# A helical minibinder against holo-[acyl-carrier-protein] synthase

The target was holo-[acyl-carrier-protein] synthase from Actinomycetota, an enzyme that attaches the phosphopantetheine arm to acyl carrier protein. The site was a largely helical surface, bordered by a strand and loops, where hydrophobic side chains lay among charged ones.

Target sequence: MRPERAPGPATGRHPGPPGPRVLIGTDLVGTERVERLLDGRPELARRVFTERELAYCAGRTGRTHDHLAARFAAKEAVMKALGTGVSAGVDWTHIEVVNRRDGRPRLRLHGRAAELAHRRHLRQAEVSLTHTAGLALAHVVLVCAAGDDGTDPAP

Starting binder, 66 residues: DFEKLRKEAIKAAKQLLKLAKEGKVDKKAEKLAKRVYKELKSGKSSEEETKQMYNAIIIALVRAPN

Predicted starting complex, target first:
Amino acid sequence: MRPERAPGPATGRHPGPPGPRVLIGTDLVGTERVERLLDGRPELARRVFTERELAYCAGRTGRTHDHLAARFAAKEAVMKALGTGVSAGVDWTHIEVVNRRDGRPRLRLHGRAAELAHRRHLRQAEVSLTHTAGLALAHVVLVCAAGDDGTDPAP
Amino acid sequence: DFEKLRKEAIKAAKQLLKLAKEGKVDKKAEKLAKRVYKELKSGKSSEEETKQMYNAIIIALVRAPN
Repeated sequence: MRPERAPGPATGRHPGPPGPRVLIGTDLVGTERVERLLDGRPELARRVFTERELAYCAGRTGRTHDHLAARFAAKEAVMKALGTGVSAGVDWTHIEVVNRRDGRPRLRLHGRAAELAHRRHLRQAEVSLTHTAGLALAHVVLVCAAGDDGTDPAP
Repeated sequence: DFEKLRKEAIKAAKQLLKLAKEGKVDKKAEKLAKRVYKELKSGKSSEEETKQMYNAIIIALVRAPN
């Protein structure tokens, strides 16, 4: 006879879940390459960027393509952190950079990217953007809770 | 519009192929450009396959040189 509270094969208690998992993605994009890609191609711009992103970057007169390149890098960095890519049914517009009223960038996930993040138990997503000397850099940090049934996301 | 997507994907693949012929992209991007251009021109790819190939070409076009 086993006590109801004994550890072991009973379903009443098992080891606590592992601690939070941190996923990181970084990407570096050439700003001139993005400018050349988008030149004369508004349909392509709308495939990669949301209307909100395009409007924000257009307001950065003189540095529009620096800001667009940073957002491209952010989208790629998120996909790297999630272990996915556009080849896995994720669209670039599923990953949106929005700016708070204080100007800080924030991530919004939609569609397939949001589904993948949900499956990984995403709790917090942070992004940092910079551009200098013809390059745009994005760092993404995702904080995910561990799985409750002992199933962990594979790296 | 699916036909418009295919036409734009072919245009992008041609641009990547041009860069490859000029030696401005690595061998991996060159192989990608050749395969995707051929497959898009055949007209046999599904809408989802066409979208995926287009996205791969876009990434290759914006990647900074090494």

On the target, V34, L37, L44, V48, F72 and W92 formed a hydrophobic patch. Around it lay R33, R36, R41 and R47, the acidic D27, E43 and E76, and the stretch from V86 to D91. The binder laid helix 3 across the patch, while helix 1 reached target R41 and E43.

All structures and binding changes described here came from a prediction model, and none was measured in the lab. Each mutant of the binder was compared with the reference, meaning the best design up to that point.

## Helix 3 and the hydrophobic patch

I59→Y left predicted binding about the same. The binder's tyrosine packed against target E76 and W92, as the isoleucine had, so this position apparently had room for a ring but gained little from it. The starting design remained the reference.

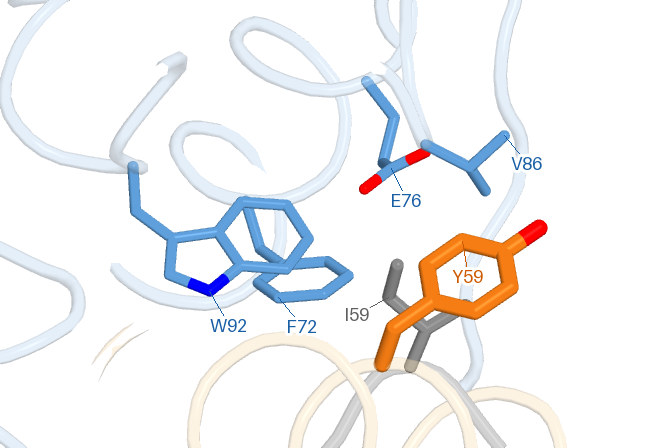
The binder's I59→Y near target F72, E76, V86 and W92, with the old side chain gray, the new one orange and target residues blue. These views use one predicted model apiece and draw its polar contacts as dashes; a bond that most other predictions lack is treated as absent in the text.

With I58→R, predicted binding was much weaker. Binder I58 had nestled against target L44, F72 and W92, and the model could not place the mutant with confidence. Burying a charge among these side chains would mean stripping away its water with little compensation, a likely reason for the loss.

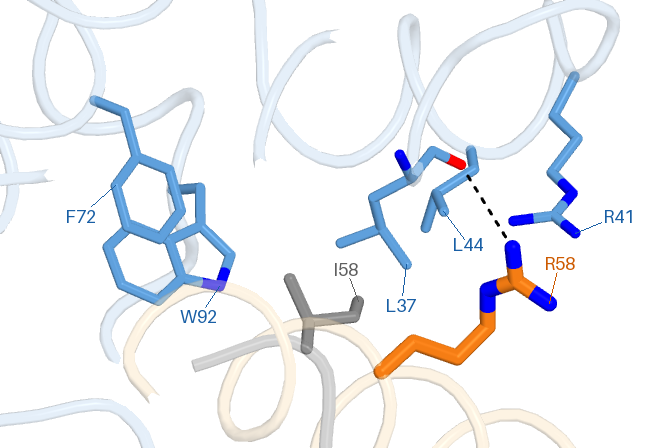
I58→R in the binder, with target L37, L44, F72 and W92.

L61→Y/P65→F weakened predicted binding. Binder L61 had rested on target L37 and hydrogen-bonded through its backbone to target R33, which P65, in the following loop, only grazed. The mutant had no reliable docked structure, leaving it unclear which of the larger side chains was responsible.

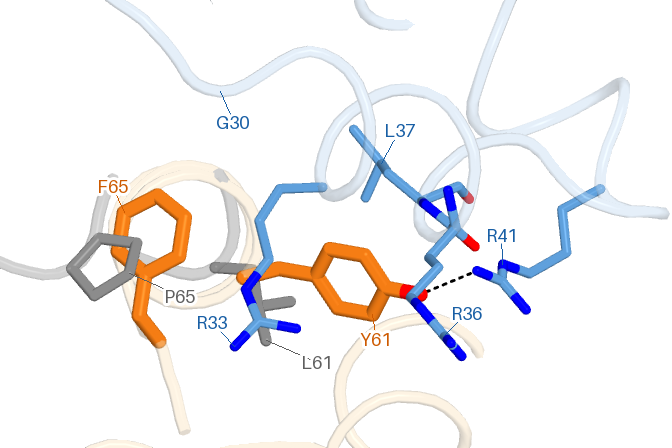
The binder's L61→Y/P65→F beside target R33, R36 and L37.

Predicted binding was far weaker for Q15→E/I58→Y, whose placement was also uncertain. Binder Q15, in helix 1, had hydrogen-bonded to target R41, a partner that glutamate could in principle suit. A bulky, hydroxyl-bearing ring in place of I58 seemed the likelier problem, although the mutations were not separated.

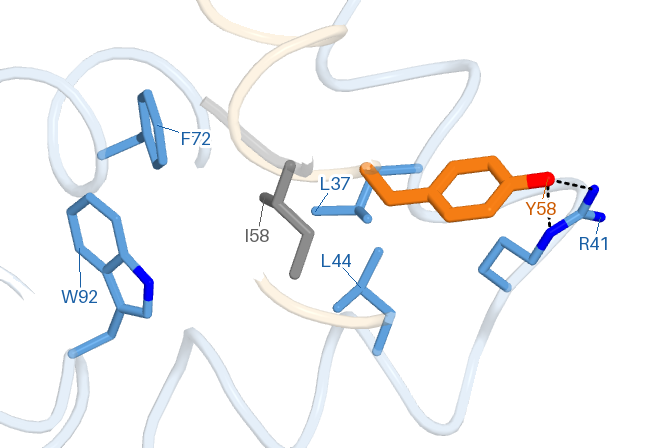
I58→Y in the binder, among target L37, L44, F72 and W92.

I58→E/L61→V also gave weaker predicted binding, and no trustworthy complex emerged. Glutamate put a negative charge where the binder had met the hydrophobic patch, while valine shortened the side chain that had reached target L37. Either could have loosened the packing.

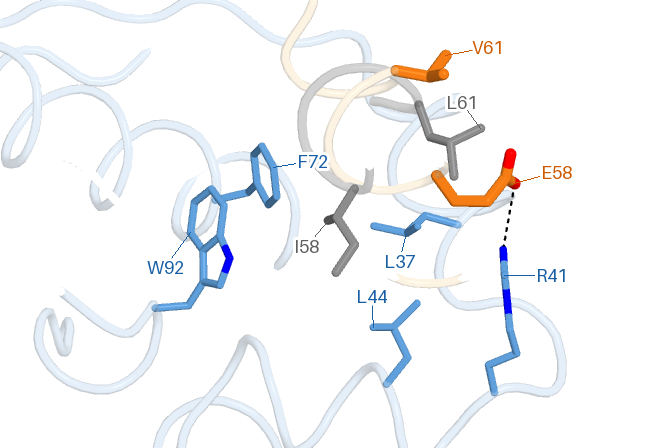
The binder's I58→E/L61→V, shown with target L37, L44, F72 and W92.

For K4→Y/R63→E, predicted binding came out much weaker. Binder K4, early in helix 1, had formed a salt bridge with target E43, while R63, at the end of helix 3, had only brushed target R33. Tyrosine could not keep that bridge, and glutamate may have been repelled by nearby target E76, but without a dependable structure both ideas remained conjecture.

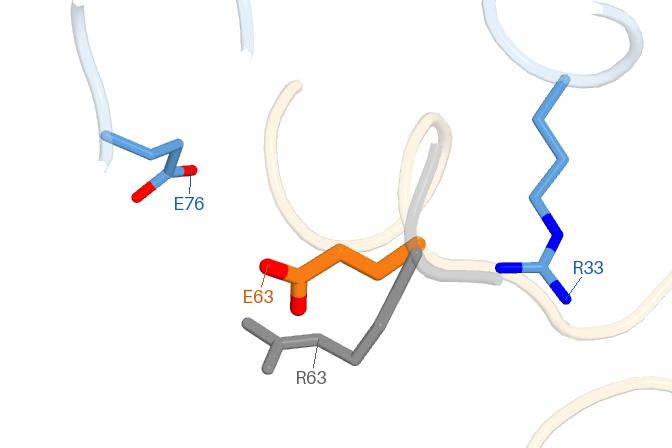
R63→E in the binder, near target R33 and E76.

## Helix 3 around target W92 and its neighboring loop

N55→Q made no appreciable difference to predicted binding and was not kept. Like the asparagine, the binder's longer glutamine packed on target V86 and W92, but it lost the hydrogen bond to target R47. A new salt bridge from binder E8 to target R41 may have helped offset this.

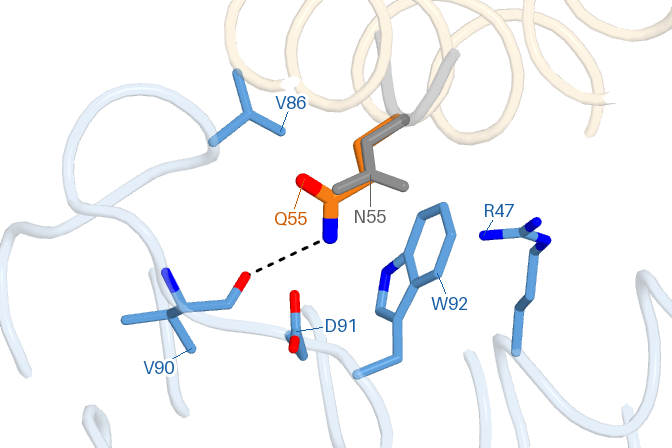
The binder's N55→Q with target R47, V86, V90 and W92.

I58→R/L61→Q made predicted binding far weaker. Both binder positions exchanged hydrophobic side chains for polar ones, and the model found no convincing arrangement on the target. Arginine at 58 had been very costly alone, so this mutant said little about glutamine at 61.

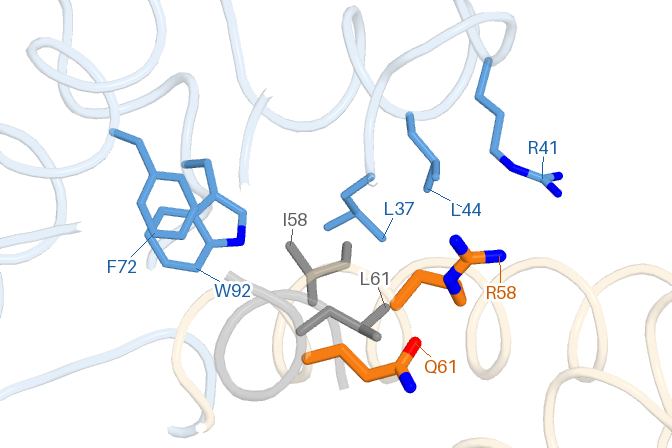
I58→R/L61→Q in the binder, facing target L37, L44, F72 and W92.

Y54→F strengthened predicted binding and became the reference. The binder's tyrosine had packed on target L44 and R47, whereas phenylalanine packed on R47 and W92. Removing the hydroxyl probably let the ring settle against the tryptophan. Next door, binder N55 traded its hydrogen bond to target R47 for one to the backbone of target V90.

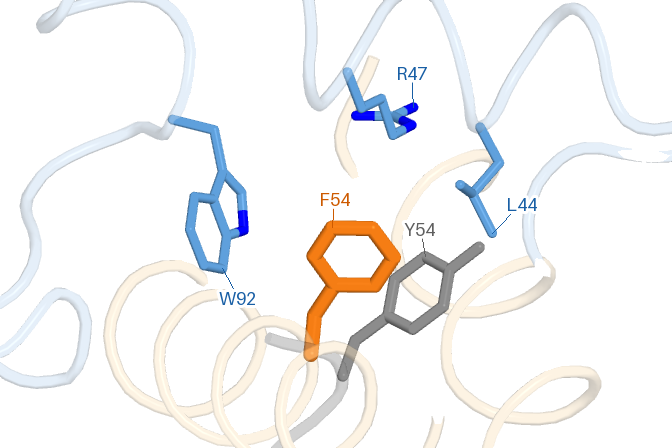
The binder's Y54→F beside target L44, R47 and W92.

On that background, L5→F/N55→Q produced weaker predicted binding. Binder position 5, in helix 1, packed on target R47 with either side chain. Glutamine at 55 lost asparagine's hydrogen bonds to target W92 and the V90 backbone, bonding to the V86 backbone instead. N55→Q had been neutral earlier, so either the extra length mattered more alongside F54 or the ring at position 5 carried the cost.

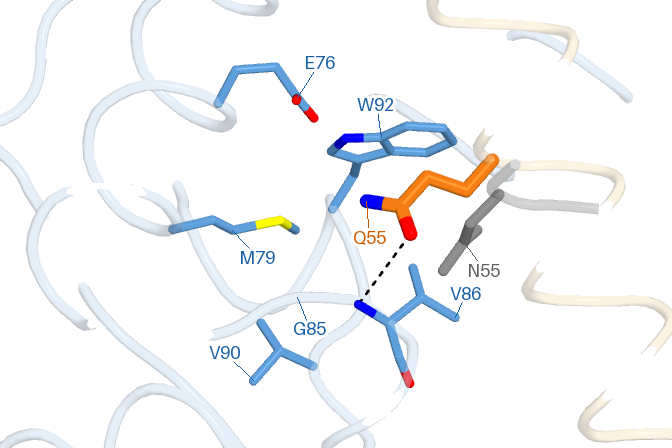
N55→Q in the binder, with target V86, V90 and W92.

Predicted binding became much stronger with K24→R/Q52→N, and both mutations entered the reference. Binder Q52 had packed on target S87 and hydrogen-bonded to its backbone. The shorter asparagine kept these contacts, added packing on target V86 and bonded to the target G89 backbone, suggesting a closer fit. In a binder loop, K24 had lacked a steady partner, and R24 approached the like-charged target R36. The contacts pointed toward N52, though it was never tested alone.

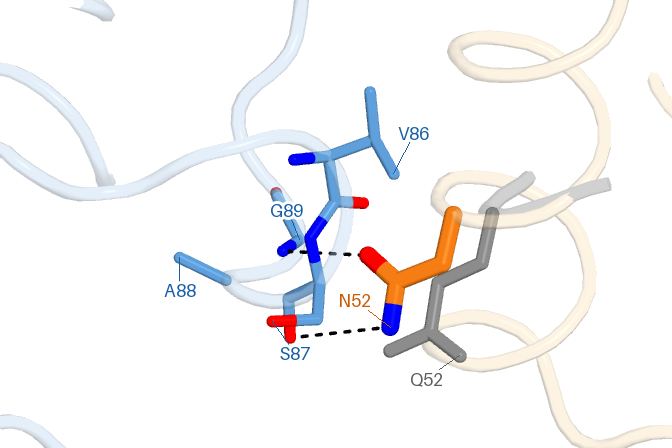
The binder's Q52→N against target V86, S87, A88 and G89.

N52→R/N55→M left predicted binding much weaker. Binder R52 still touched target S87, and M55 packed on target V86 and W92, but the asparagines' hydrogen bonds to W92 and to the backbones of S87, G89 and V90 were gone. Short amides, which both donate and accept hydrogen bonds, seemed better matched to this exposed backbone.

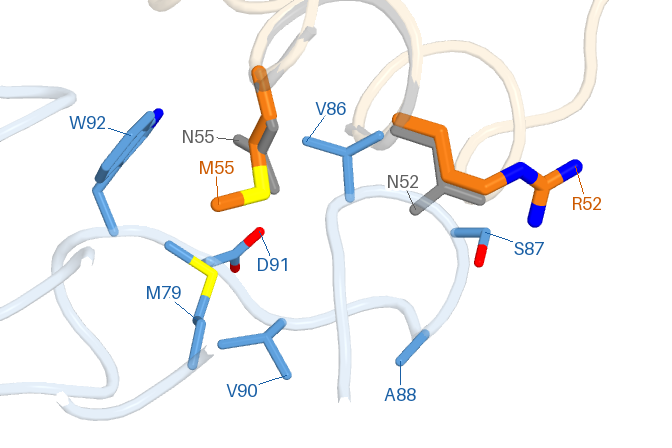
N52→R/N55→M in the binder, along target V86, S87, V90 and W92.

## Helix 1, helix 3 and the charged rim

E8→K/Q15→S yielded far weaker predicted binding. Binder E8 had lain against target E43, while the lysine lay against target R47, bringing positive charges together. Binder D1 also lost its salt bridge to R47. Serine at 15 preserved glutamine's hydrogen bond and packing with target R41, making the charge reversal the more plausible cause.

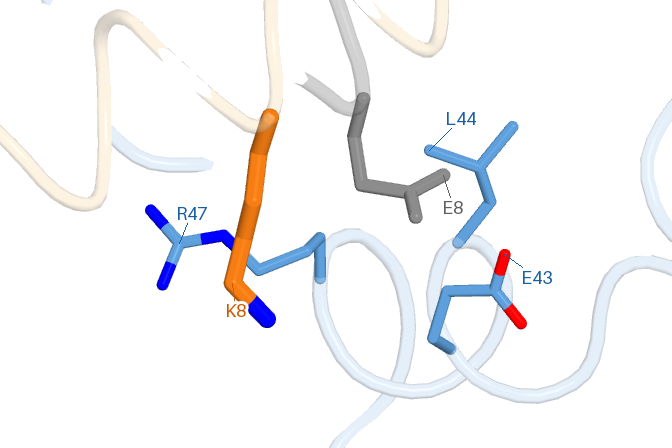
The binder's E8→K near target E43, L44 and R47.

With Q15→H/R63→Y, predicted binding was stronger, and the pair was carried forward. Binder H15 engaged target R41 much as glutamine had. By this stage, binder R63 formed salt bridges with target D27 and E76 but also sat near the positive target K80. Tyrosine hydrogen-bonded to D27 and packed on target D27, V29, F72 and E76. Broader packing without the repulsion may have outweighed the lost bridges, although a contribution from H15 could not be excluded.

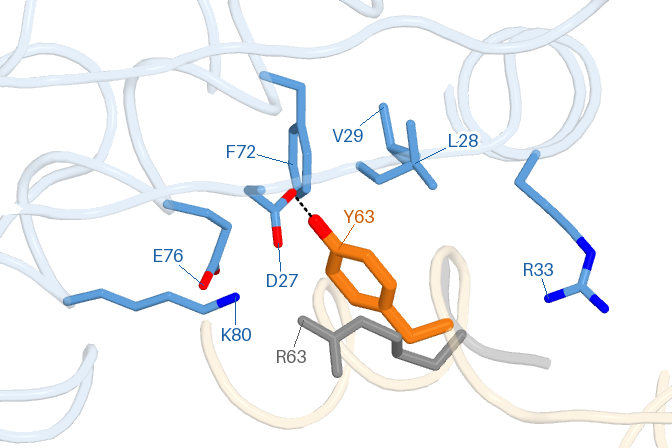
R63→Y in the binder, with target D27, V29, F72, E76 and K80.

N55→M alone made predicted binding much weaker. The binder's methionine retained packing on target V86 and W92 but could not reproduce the hydrogen bonds to W92 and the V90 backbone. Binder N52 also lost hold of target S87. Since glutamine had once been tolerated at 55, the amide group appeared to matter more than its exact reach.

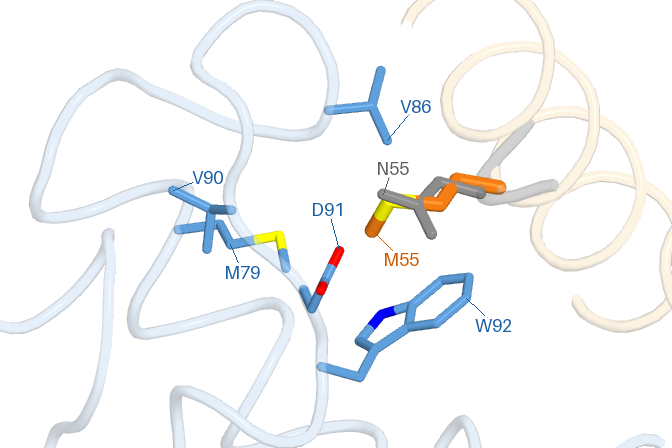
The binder's N55→M beside target V86, V90 and W92.

Much weaker predicted binding followed I58→N/A64→M, and the binding mode became uncertain. Binder I58 had packed on target L37, L44, F72 and W92, while A64, just beyond helix 3, had offered a backbone hydrogen bond to target R33. Asparagine is close to isoleucine in size, so its polarity was a reasonable suspect, though the methionine may have contributed.

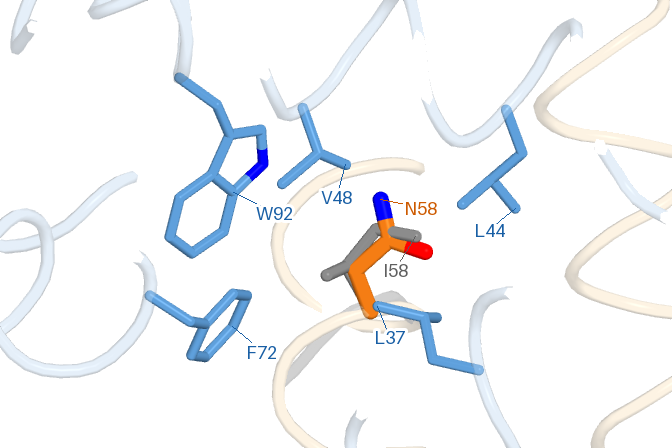
The binder's I58→N, with the mutant laid onto the earlier design's pose, among target L37, L44, F72 and W92.

E8→G/A64→F weakened predicted binding considerably. Binder E8 had packed on target E43 and R47, but glycine scarcely reached E43 and may also have destabilized helix 1. Binder F64 kept the backbone hydrogen bond to target R33 and added one to target R36. The local losses were thus at position 8, although binder N52 also lost its bond to the target S87 backbone.

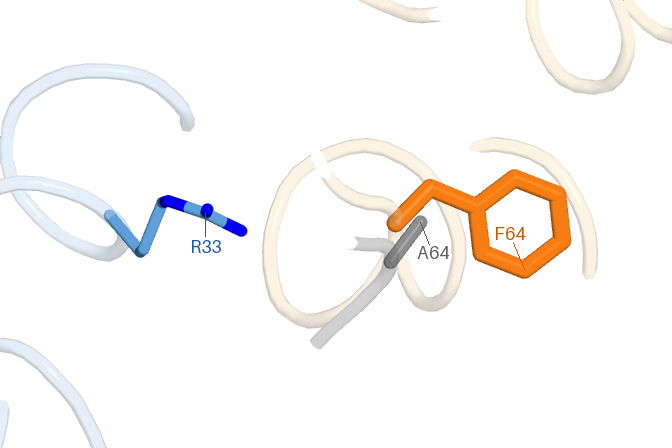
A64→F in the binder, next to target R33.

For L19→A/I59→E, predicted binding was far weaker. Shortening binder L19, in helix 1, removed its packing on target R36. Binder E59 still packed on target E76 and W92 and added V86, but it placed a negative charge beside E76. Lost packing and repulsion could each have contributed.

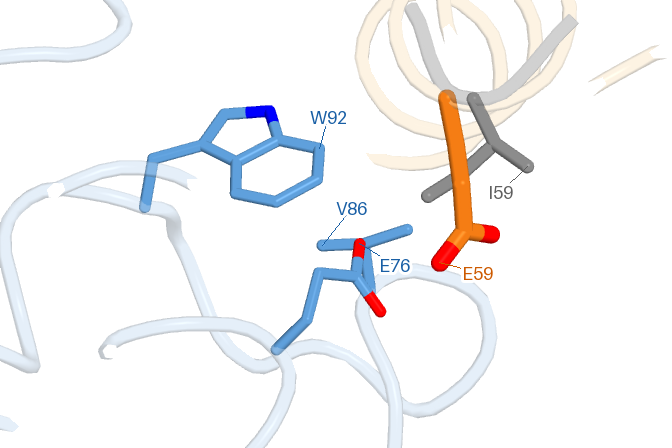
The binder's I59→E with target E76, V86 and W92.

E8→D/I59→R gave stronger predicted binding and became the reference. Binder D8 stayed against target E43 and formed a salt bridge with target R47, on which glutamate had only packed. Binder R59 kept isoleucine's packing on target E76 and W92, reached V86 and formed a salt bridge with E76. Complementary charge was a plausible explanation at both positions, but their shares of the gain were unknown.

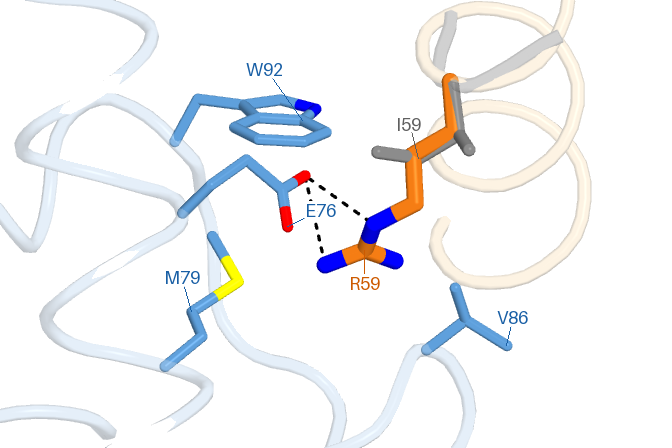
I59→R in the binder, beside target E76, M79, V86 and W92.

## The whole interface

The best design overall carried E8→D/Q15→H/K24→R/Q52→N/Y54→F/I59→R/R63→Y. Its predicted binding was much stronger than that of the starting design, and its interface was modelled with confidence.

Final binder sequence: DFEKLRKDAIKAAKHLLKLAKEGRVDKKAEKLAKRVYKELKSGKSSEEETKNMFNAIIRALVYAPN

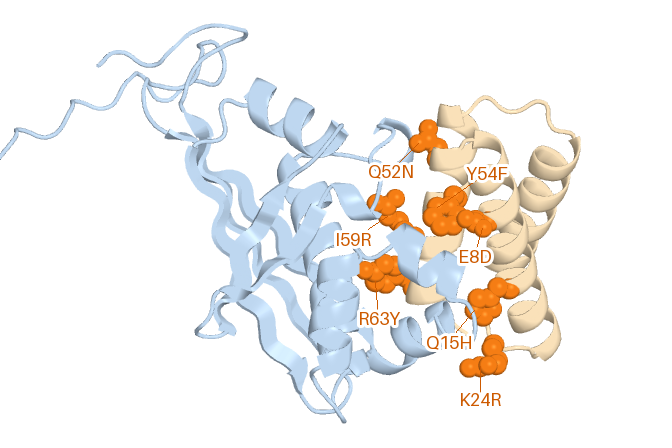
The whole final complex, with the target pale blue, the binder pale orange and side chains that differ from the start as orange spheres.

The predictions favored a hydrophobic center on binder helix 3. Isoleucine at 58 sat against target L37, V48, F72 and W92, and every mutant with a charged, polar or tyrosine replacement there had weaker predicted binding. Phenylalanine was preferred to tyrosine at binder position 54, while binder L61 and V62 covered target L37.

Along target S87 to W92, the predictions favored short amides, with asparagines at binder positions 52 and 55 hydrogen-bonding to the backbone and the tryptophan. At the rim, the preferred binder had aspartate at 8 facing target R47, arginine at 59 facing target E76, tyrosine at 63 spanning target D27 to F72, and a hydrogen-bonding residue at 15 for target R41. These rim preferences and N52 came from paired mutations and were less certain.

The clearest things to avoid in the binder were a charge at 58 and methionine in place of the amide at 55. Paired mutations also argued against lysine or glycine at 8, an acid at 59 or 63, and trimming L19.